Designing a minibinder against a bacterial DUF4145 domain-containing protein

The surface covered on this bacterial DUF4145 domain-containing protein is largely helical, with tyrosines, leucines and an isoleucine lying among acidic side chains. Strands and loops add a more polar patch. The binder is a chain of 79 residues in three helices.

Target sequence: MQLINKSKVKKWSVISGKIKVPKSISTNCPHNDCRAKVTFSVTDLNDDKKRNAVAASANCPDCNRKVHFWTLRDETNTTSKSEHPADIYMYPPASNFYPNPEFIDDIPEPLQRSLISTIDSYNGKNYVATAVGCRRTLEGIFKYLLPKEKRNEVLAKLINYTKEEVDLAAPLSSLSHAIRDGGNLGAHFDMEKEPDENMARQMVELIDYLISYLYVLPKEIEKLEESLAKGK

Starting binder: MSSSSSSSEDQEKKFKLVFMMFALLREMRREFGDQPIGLEIAKELFKAIANGASVEELEKILDKLISAMKKLKKEKRKQ

Here is the predicted structure of the unmutated complex.
Amino acid sequence: MQLINKSKVKKWSVISGKIKVPKSISTNCPHNDCRAKVTFSVTDLNDDKKRNAVAASANCPDCNRKVHFWTLRDETNTTSKSEHPADIYMYPPASNFYPNPEFIDDIPEPLQRSLISTIDSYNGKNYVATAVGCRRTLEGIFKYLLPKEKRNEVLAKLINYTKEEVDLAAPLSSLSHAIRDGGNLGAHFDMEKEPDENMARQMVELIDYLISYLYVLPKEIEKLEESLAKGK
Amino acid sequence: MSSSSSSSEDQEKKFKLVFMMFALLREMRREFGDQPIGLEIAKELFKAIANGASVEELEKILDKLISAMKKLKKEKRKQ
Repeated sequence: MQLINKSKVKKWSVISGKIKVPKSISTNCPHNDCRAKVTFSVTDLNDDKKRNAVAASANCPDCNRKVHFWTLRDETNTTSKSEHPADIYMYPPASNFYPNPEFIDDIPEPLQRSLISTIDSYNGKNYVATAVGCRRTLEGIFKYLLPKEKRNEVLAKLINYTKEEVDLAAPLSSLSHAIRDGGNLGAHFDMEKEPDENMARQMVELIDYLISYLYVLPKEIEKLEESLAKGK
Repeated sequence: MSSSSSSSEDQEKKFKLVFMMFALLREMRREFGDQPIGLEIAKELFKAIANGASVEELEKILDKLISAMKKLKKEKRKQ
């Protein structure tokens, strides 16, 4: 998700007589193979009262791909001239820059180095090095879930051993087909052709997802439980 | 966020929902620090993924996350 500065909104409209929503937004198309500076004509406005949000979409007038806009429903999103419009989020994000993950210190140090190096390669537009870095990081993800004596194996065996040590059946089944359809996960990243920016970004996002679920989220829960239990 | 698409599109929606919720949980902690509601939502999301939650179940967790973010932003603006 990317926060859109409210100054990018060219036109506002009103729904349900009181709620101020964007009607047109002038910004760069977030799709990596487009990036044209365009004005989105927002359509398909959906006031989702259950989510306290206004969901919207538009097609890029240049590439015709769909872009989603999302805003919180709150008192700042009213027709009152004394109120400021709510923040607007765009999906997918327009930035080519991939930020360093927060809470990086919560994962094993060799995995930290591999992830940072991979993100730096992506941000430096070296997509071959990005793909190599993603492959190494993927191996590390499964290695550091295992006892030390089981770590010196090929990726397919590392995945199989990890399934025995950690219940991965449900988490892996909810991941993208790219991991599953690899049959051999290493073969998915073993390409002869140079990956483009879109492919490289998808590989980084997948690694970020796996690290977030397998390492960061469990550690974050543990730390929050400890912090909140101390009564502070 | 709801869709009337096929089952293969349902799996793609689940991935996008979960990835978005990870990003929003990180944003909540970055902007508002350690919050009890953040812990509740993080635990609920972890269990939901582990149990193969439906798109509807994931959307309910997103609703909690959006509501929590809204309340925290309102409280911060009053300070």

Binder helix 1 lies against target Y209, helix 2 follows the target from Y213 to L228, and helix 3 meets the patch around target R51 and L72. Every structure and outcome here comes from computer prediction, with nothing measured in a laboratory. Each round is compared with the current lead, the best design up to that point.

1. What happens with F15I and G52D, when binder F15 rests on target Y209 and loop residue G52 has no lasting partner? Predicted affinity increases, and both substitutions are kept. I15 reaches target L175 as well as Y209, while D52 stays free. The backbone of binder F46 gains a hydrogen bond to target Y213, and binder R26 loses one to target S212. The branched isoleucine may fit better, though neither substitution is tested alone.

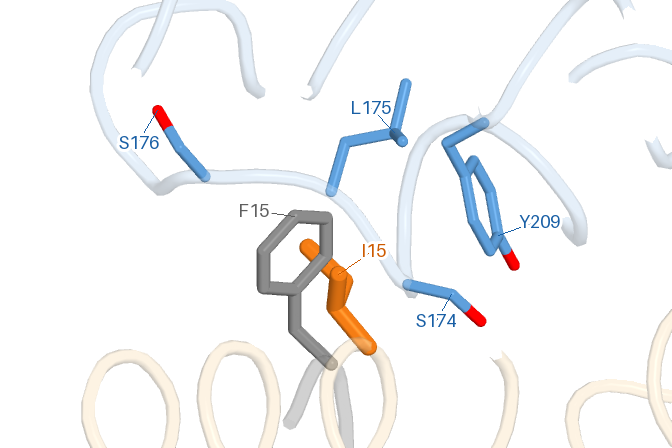
F15I beside target L175 and Y209, with the old side chain gray, the new one orange and target residues blue. Only one of the repeated predictions is pictured each time, with dashes for its possible hydrogen bonds; some don't hold up in repeat predictions, and the text doesn't count them.

2. In helix 2, G38 grazes target L224, and F46 lies against target Y213, L217, P218 and I221. How do G38V and F46M fare? They score far below the current lead and are dropped. No reliable binding arrangement emerges, so contacts cannot explain the result, although valine may crowd the space beside position 38.

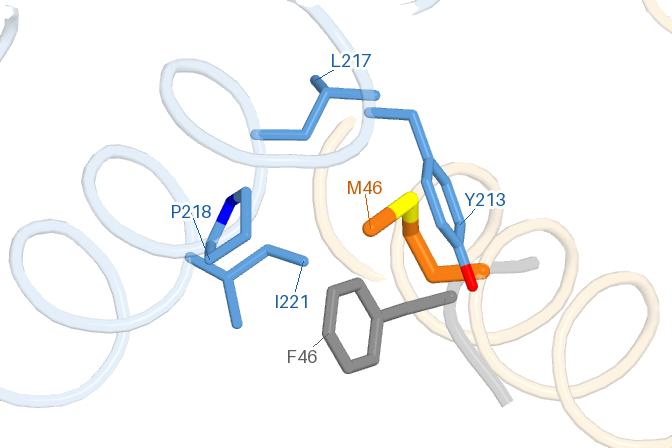
F46M among target Y213, L217, P218 and I221.

3. What about A50Q and K73D, where A50 brushes target A170 and Y213, and K73 forms a salt bridge with target D87? Predicted affinity is essentially unchanged, and the lead stands. Q50 makes only glancing contacts and D73 has no steady partner, suggesting that this salt bridge contributes little.

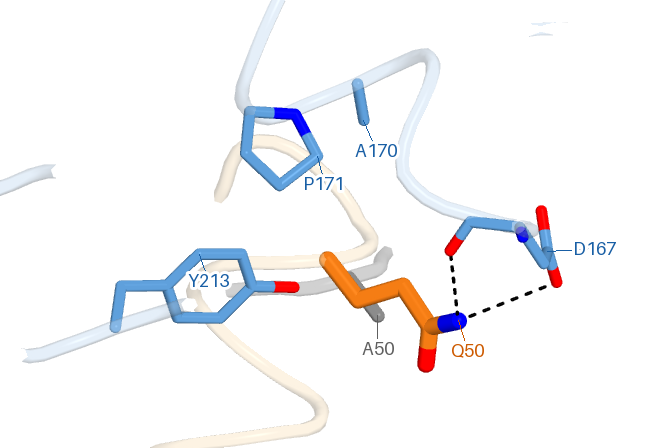
A50Q near target D167, A170, P171 and Y213.

4. R29 in helix 1 only skims target E220, K223 and L224. Does reversing its charge with R29D matter? The substitution is predicted to be severely damaging and is discarded. The binder can no longer be placed with confidence, plausibly because aspartate repels target E220. Charge can matter even where direct contact is slight.

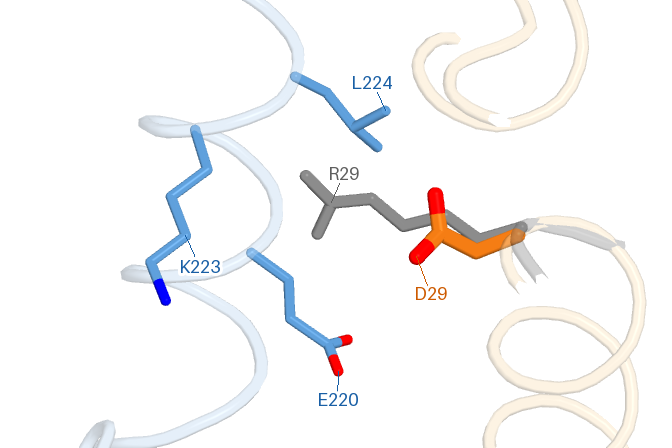
R29D overlaid on the earlier pose, near target E220, K223 and L224.

5. Suppose that arginine turns aromatic, R29Y, along with Q35W at a loop position that grazes target L224 and L228: what follows? The pair underperforms badly in silico and is set aside. There is no dependable complex to inspect; either the lost positive charge or the added bulk could be responsible.

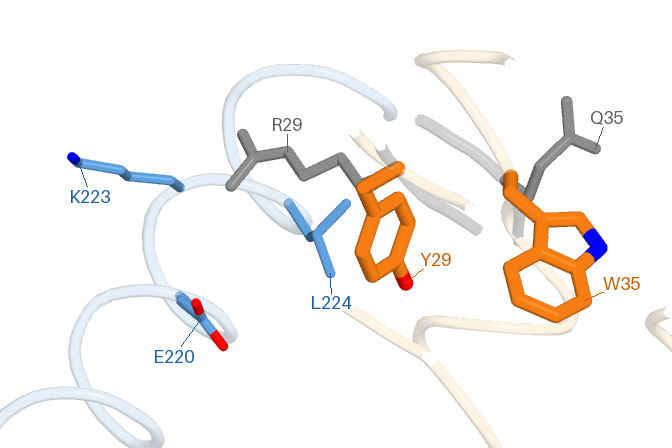
R29Y and Q35W overlaid on the earlier pose, near target E220, K223 and L224.

6. Binder I15 touches target L175 and Y209, I49 touches target Y213, K74 touches target T76, and D52 is free. What comes of I15N, I49L, D52L and K74S? Predicted affinity decreases sharply, so the lead stays. The binder's position becomes uncertain. A polar asparagine facing leucine and tyrosine is a reasonable suspect, but it is only one of four changes.

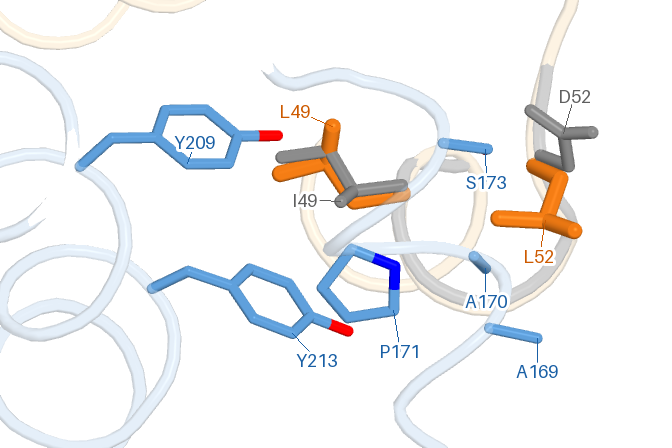
I49L and D52L overlaid on the earlier pose, near target A170, P171, Y209 and Y213.

7. L39 in helix 2 nestles among target I221, L224, E225 and L228. K70 in helix 3 touches target L72 and D74 and hydrogen-bonds to the target backbone at R51, N52 and R73. Where do L39S and K70Q land? They score far below the current lead and are not kept. The binder shifts: S39 hydrogen-bonds to target E220 but leaves I221, E225 and L228, while Q70 still bonds to the backbone of target N52 and R73. The new hydrogen bond probably cannot repay the lost hydrophobic packing, though K70Q may share the cost.

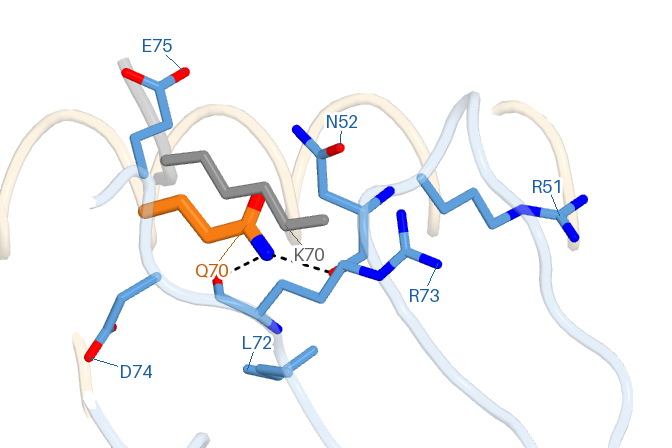
K70Q beside target R51, N52, L72, R73 and D74.

8. A42 in helix 2 sits against target I221. What does the larger side chain of A42L do? It outperforms the current lead in silico and is carried forward. L42 touches target E220 as well as I221, and the binder shifts, bringing its F22 onto target F103 and V216 while its R30 loses a salt bridge to target E102. Leucine likely fills space that alanine leaves empty.

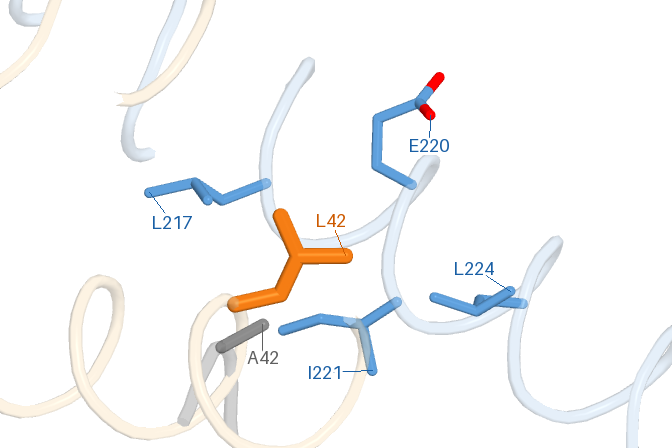
A42L among target L217, E220, I221 and L224.

9. With that leucine beside target E220 and I221, how does L42K compare? Predicted affinity decreases steeply, and leucine stays. No convincing complex forms in the model. Lysine could in principle pair with the glutamate, but this position seems to need nonpolar bulk, and burying a charge is costly.

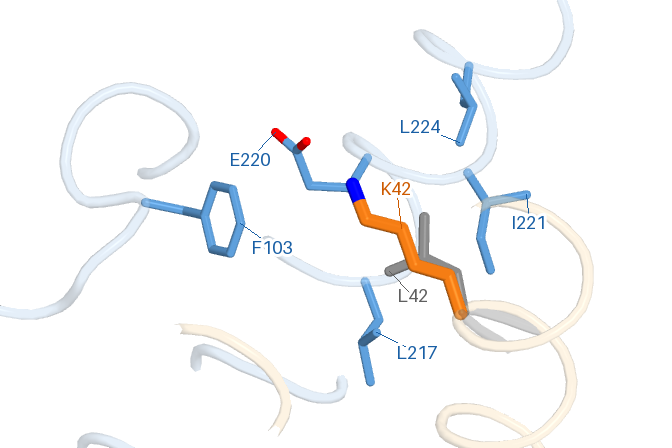
L42K overlaid on the earlier pose, near target L217, E220 and I221.

10. Binder S8 and K14 have no steady contacts, while P36 meets target L228 and I49 meets target Y209 and Y213. What is the effect of S8I, K14T, P36Y and I49S? The set is predicted to be highly damaging and is dropped. With no trustworthy placement the cause is unclear, though serine would cover the two tyrosines much less than isoleucine does.

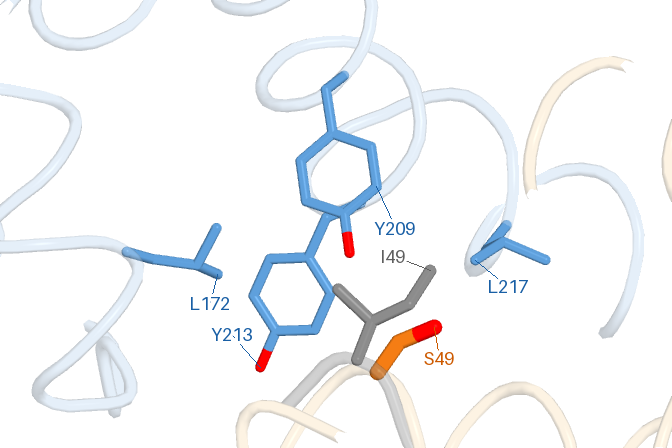
I49S overlaid on the earlier pose, near target Y209, Y213 and L217.

11. Binder R29 now forms a salt bridge with target E220, and binder L42, F46 and A50 line the target helix from Y213 to I221. What do R29I, L42S, F46D and A50L bring? The variant scores far below the current lead, which remains. Its docking is unresolved; removing a salt bridge while making a hydrophobic face polar may be too much at once.

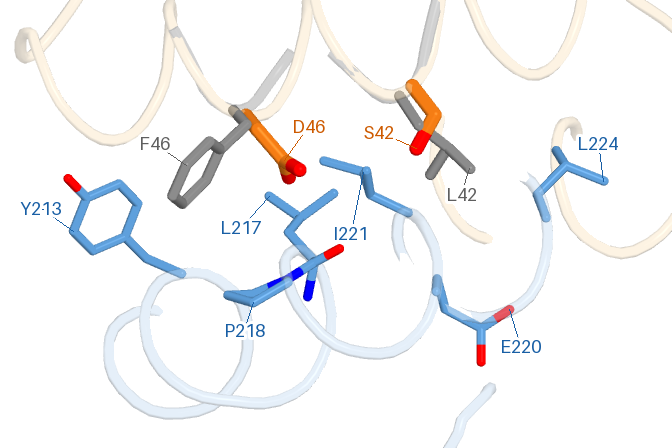
F46D and L42S overlaid on the earlier pose, near target Y213, L217, E220 and I221.

12. Binder F22 contacts target E102, F103, S212, V216 and L217, and binder F46 covers target Y213, L217, P218 and I221. K16 and G38 merely brush target E205 and L224, respectively. How do K16R, F22L, G38S and F46Q turn out? Predicted affinity increases, and all four enter the lead. L22 keeps only target E102 and Q46 only target I221, while R16 is free and S38 still brushes target L224. Binder R29 gains contact with target F103, and binder R77 a salt bridge to target D74. These contacts do not readily explain the gain, but neither phenylalanine appears essential.

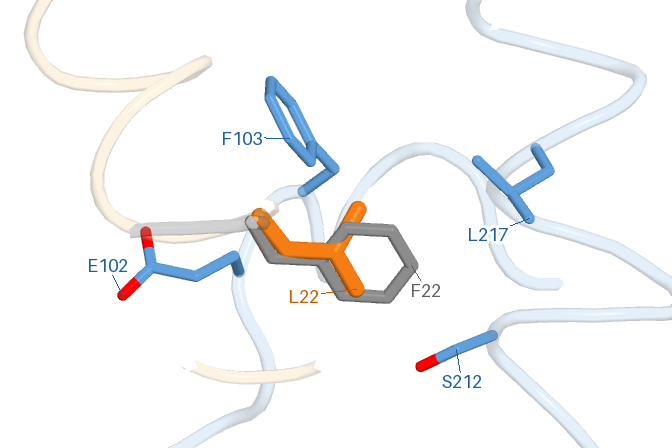
F22L near target E102, F103, S212 and L217, with the old binder overlaid on the new pose.

13. E12 in helix 1 has no regular partner on the target. Does E12M change anything? It scores about level with the current lead and is not adopted. M12 reaches target Q202 and E205, and binder R16 pairs with that glutamate, but binder R29 leaves target F103. The gains may be too peripheral to count, or may be offset by that loss.

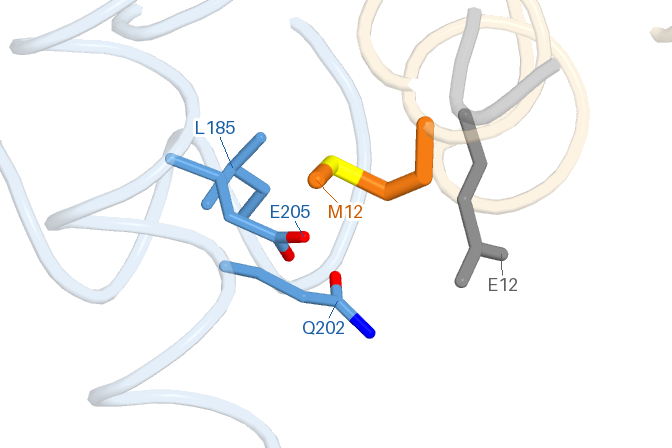
E12M near target L185, Q202 and E205.

14. Binder F19 lies on target D208 and Y209, M20 on target M1, and K70 on target N52 and the R73 backbone, while K73 sits near the like charge of target K6. What of F19L, M20E, K70R and K73R? They are predicted to be tolerated, without displacing the lead. L19 touches target E205 and D208, R70 target L72 and binder R73 target L3, while E20 loses contact. The exchanges seem roughly to balance.

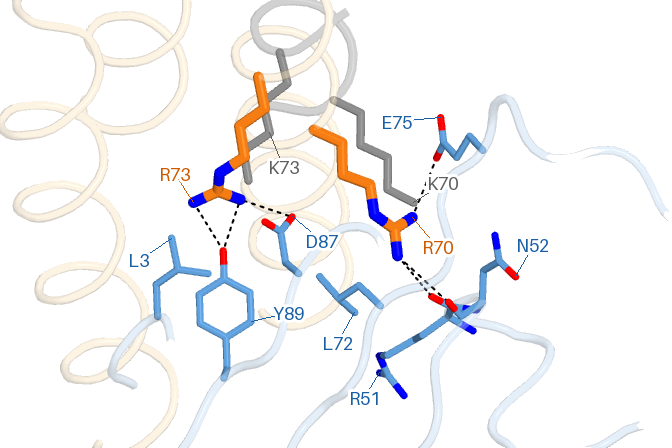
K70R and K73R near target L3, N52, L72 and D87.

15. Binder D52 by now hydrogen-bonds to target S174, and R77 pairs with target D74. What if D52N and R77A remove both charges? Predicted affinity holds steady, and the lead is unchanged. N52 preserves the hydrogen bond and touches target A170, whereas A77 loses the salt bridge. Neither charge seems necessary.

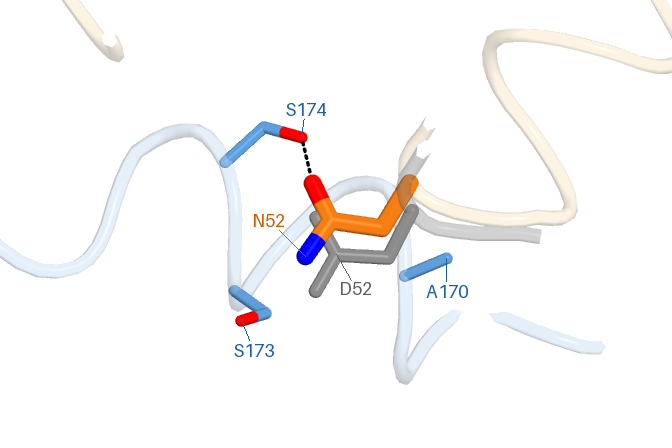
D52N beside target A170, S173 and S174.

16. Binder L39 and K43 both lie on target I221, with K43 also bridging to target E225; I49 meets target Y213, and K70 meets target N52 and R73. How do the aromatic substitutions L39Y, K43Y, I49W and K70W perform? They underperform heavily in silico and are rejected. The model finds no secure fit, perhaps because large rings overfill sites that are already occupied.

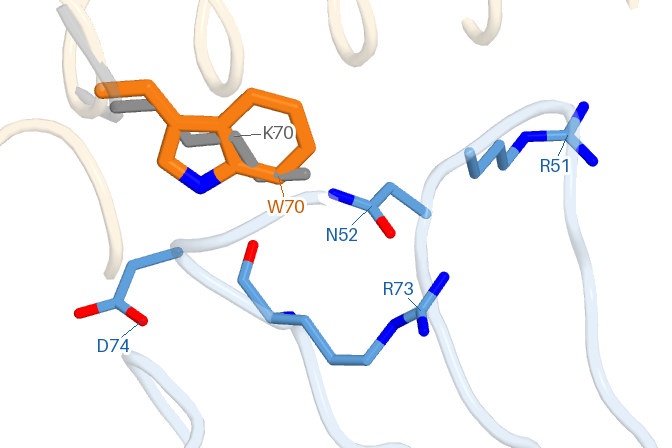
K70W overlaid on the earlier pose, near target R51, N52, R73 and D74.

17. In helix 3, E59 forms a salt bridge with target R51, and A68 has no steady contact. What results from E59K and A68S? The pair is predicted to be tolerated but brings no gain, so the lead stays. Neither new residue engages the target, and the binder shifts, also losing the salt bridges from its D63 and R77. Such pairs may add little because water competes for their charges.

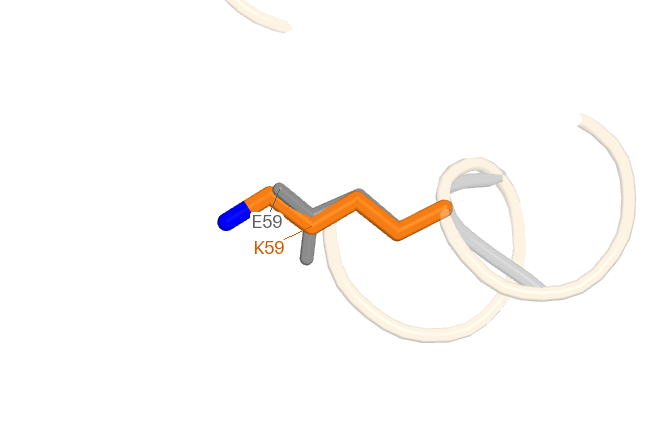
E59K, with the old binder overlaid on the new pose.

The best design overall comes from round 12 and scores far above the start, with a confidently predicted interface. It carries F15I, K16R, F22L, G38S, A42L, F46Q and G52D.

Final binder: MSSSSSSSEDQEKKIRLVFMMLALLREMRREFGDQPISLEILKELQKAIANDASVEELEKILDKLISAMKKLKKEKRKQ

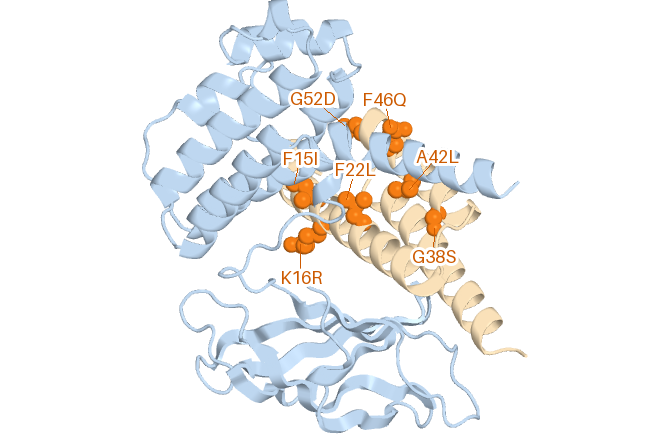
The final complex, with the target pale blue, the binder pale orange and side chains that differ from the start as orange spheres.

The predictions favor medium-sized hydrophobic side chains along the target surface from Y209 to L228: binder I15 on target Y209, I49 on target Y213, and L39 and L42 around target I221. The evidence is cleanest at binder position 42, where leucine scores above both alanine and lysine; the other three are changed only in combinations. Arginine is favored over aspartate at binder position 29, near target E220. Binder positions 22 and 46 need not be aromatic, and the salt bridges of helix 3 appear dispensable. The changes to avoid are a negative charge at position 29, a positive one at 42 and, less certainly, polar residues at 15, 39 and 49 or bulky rings at 39 and 49.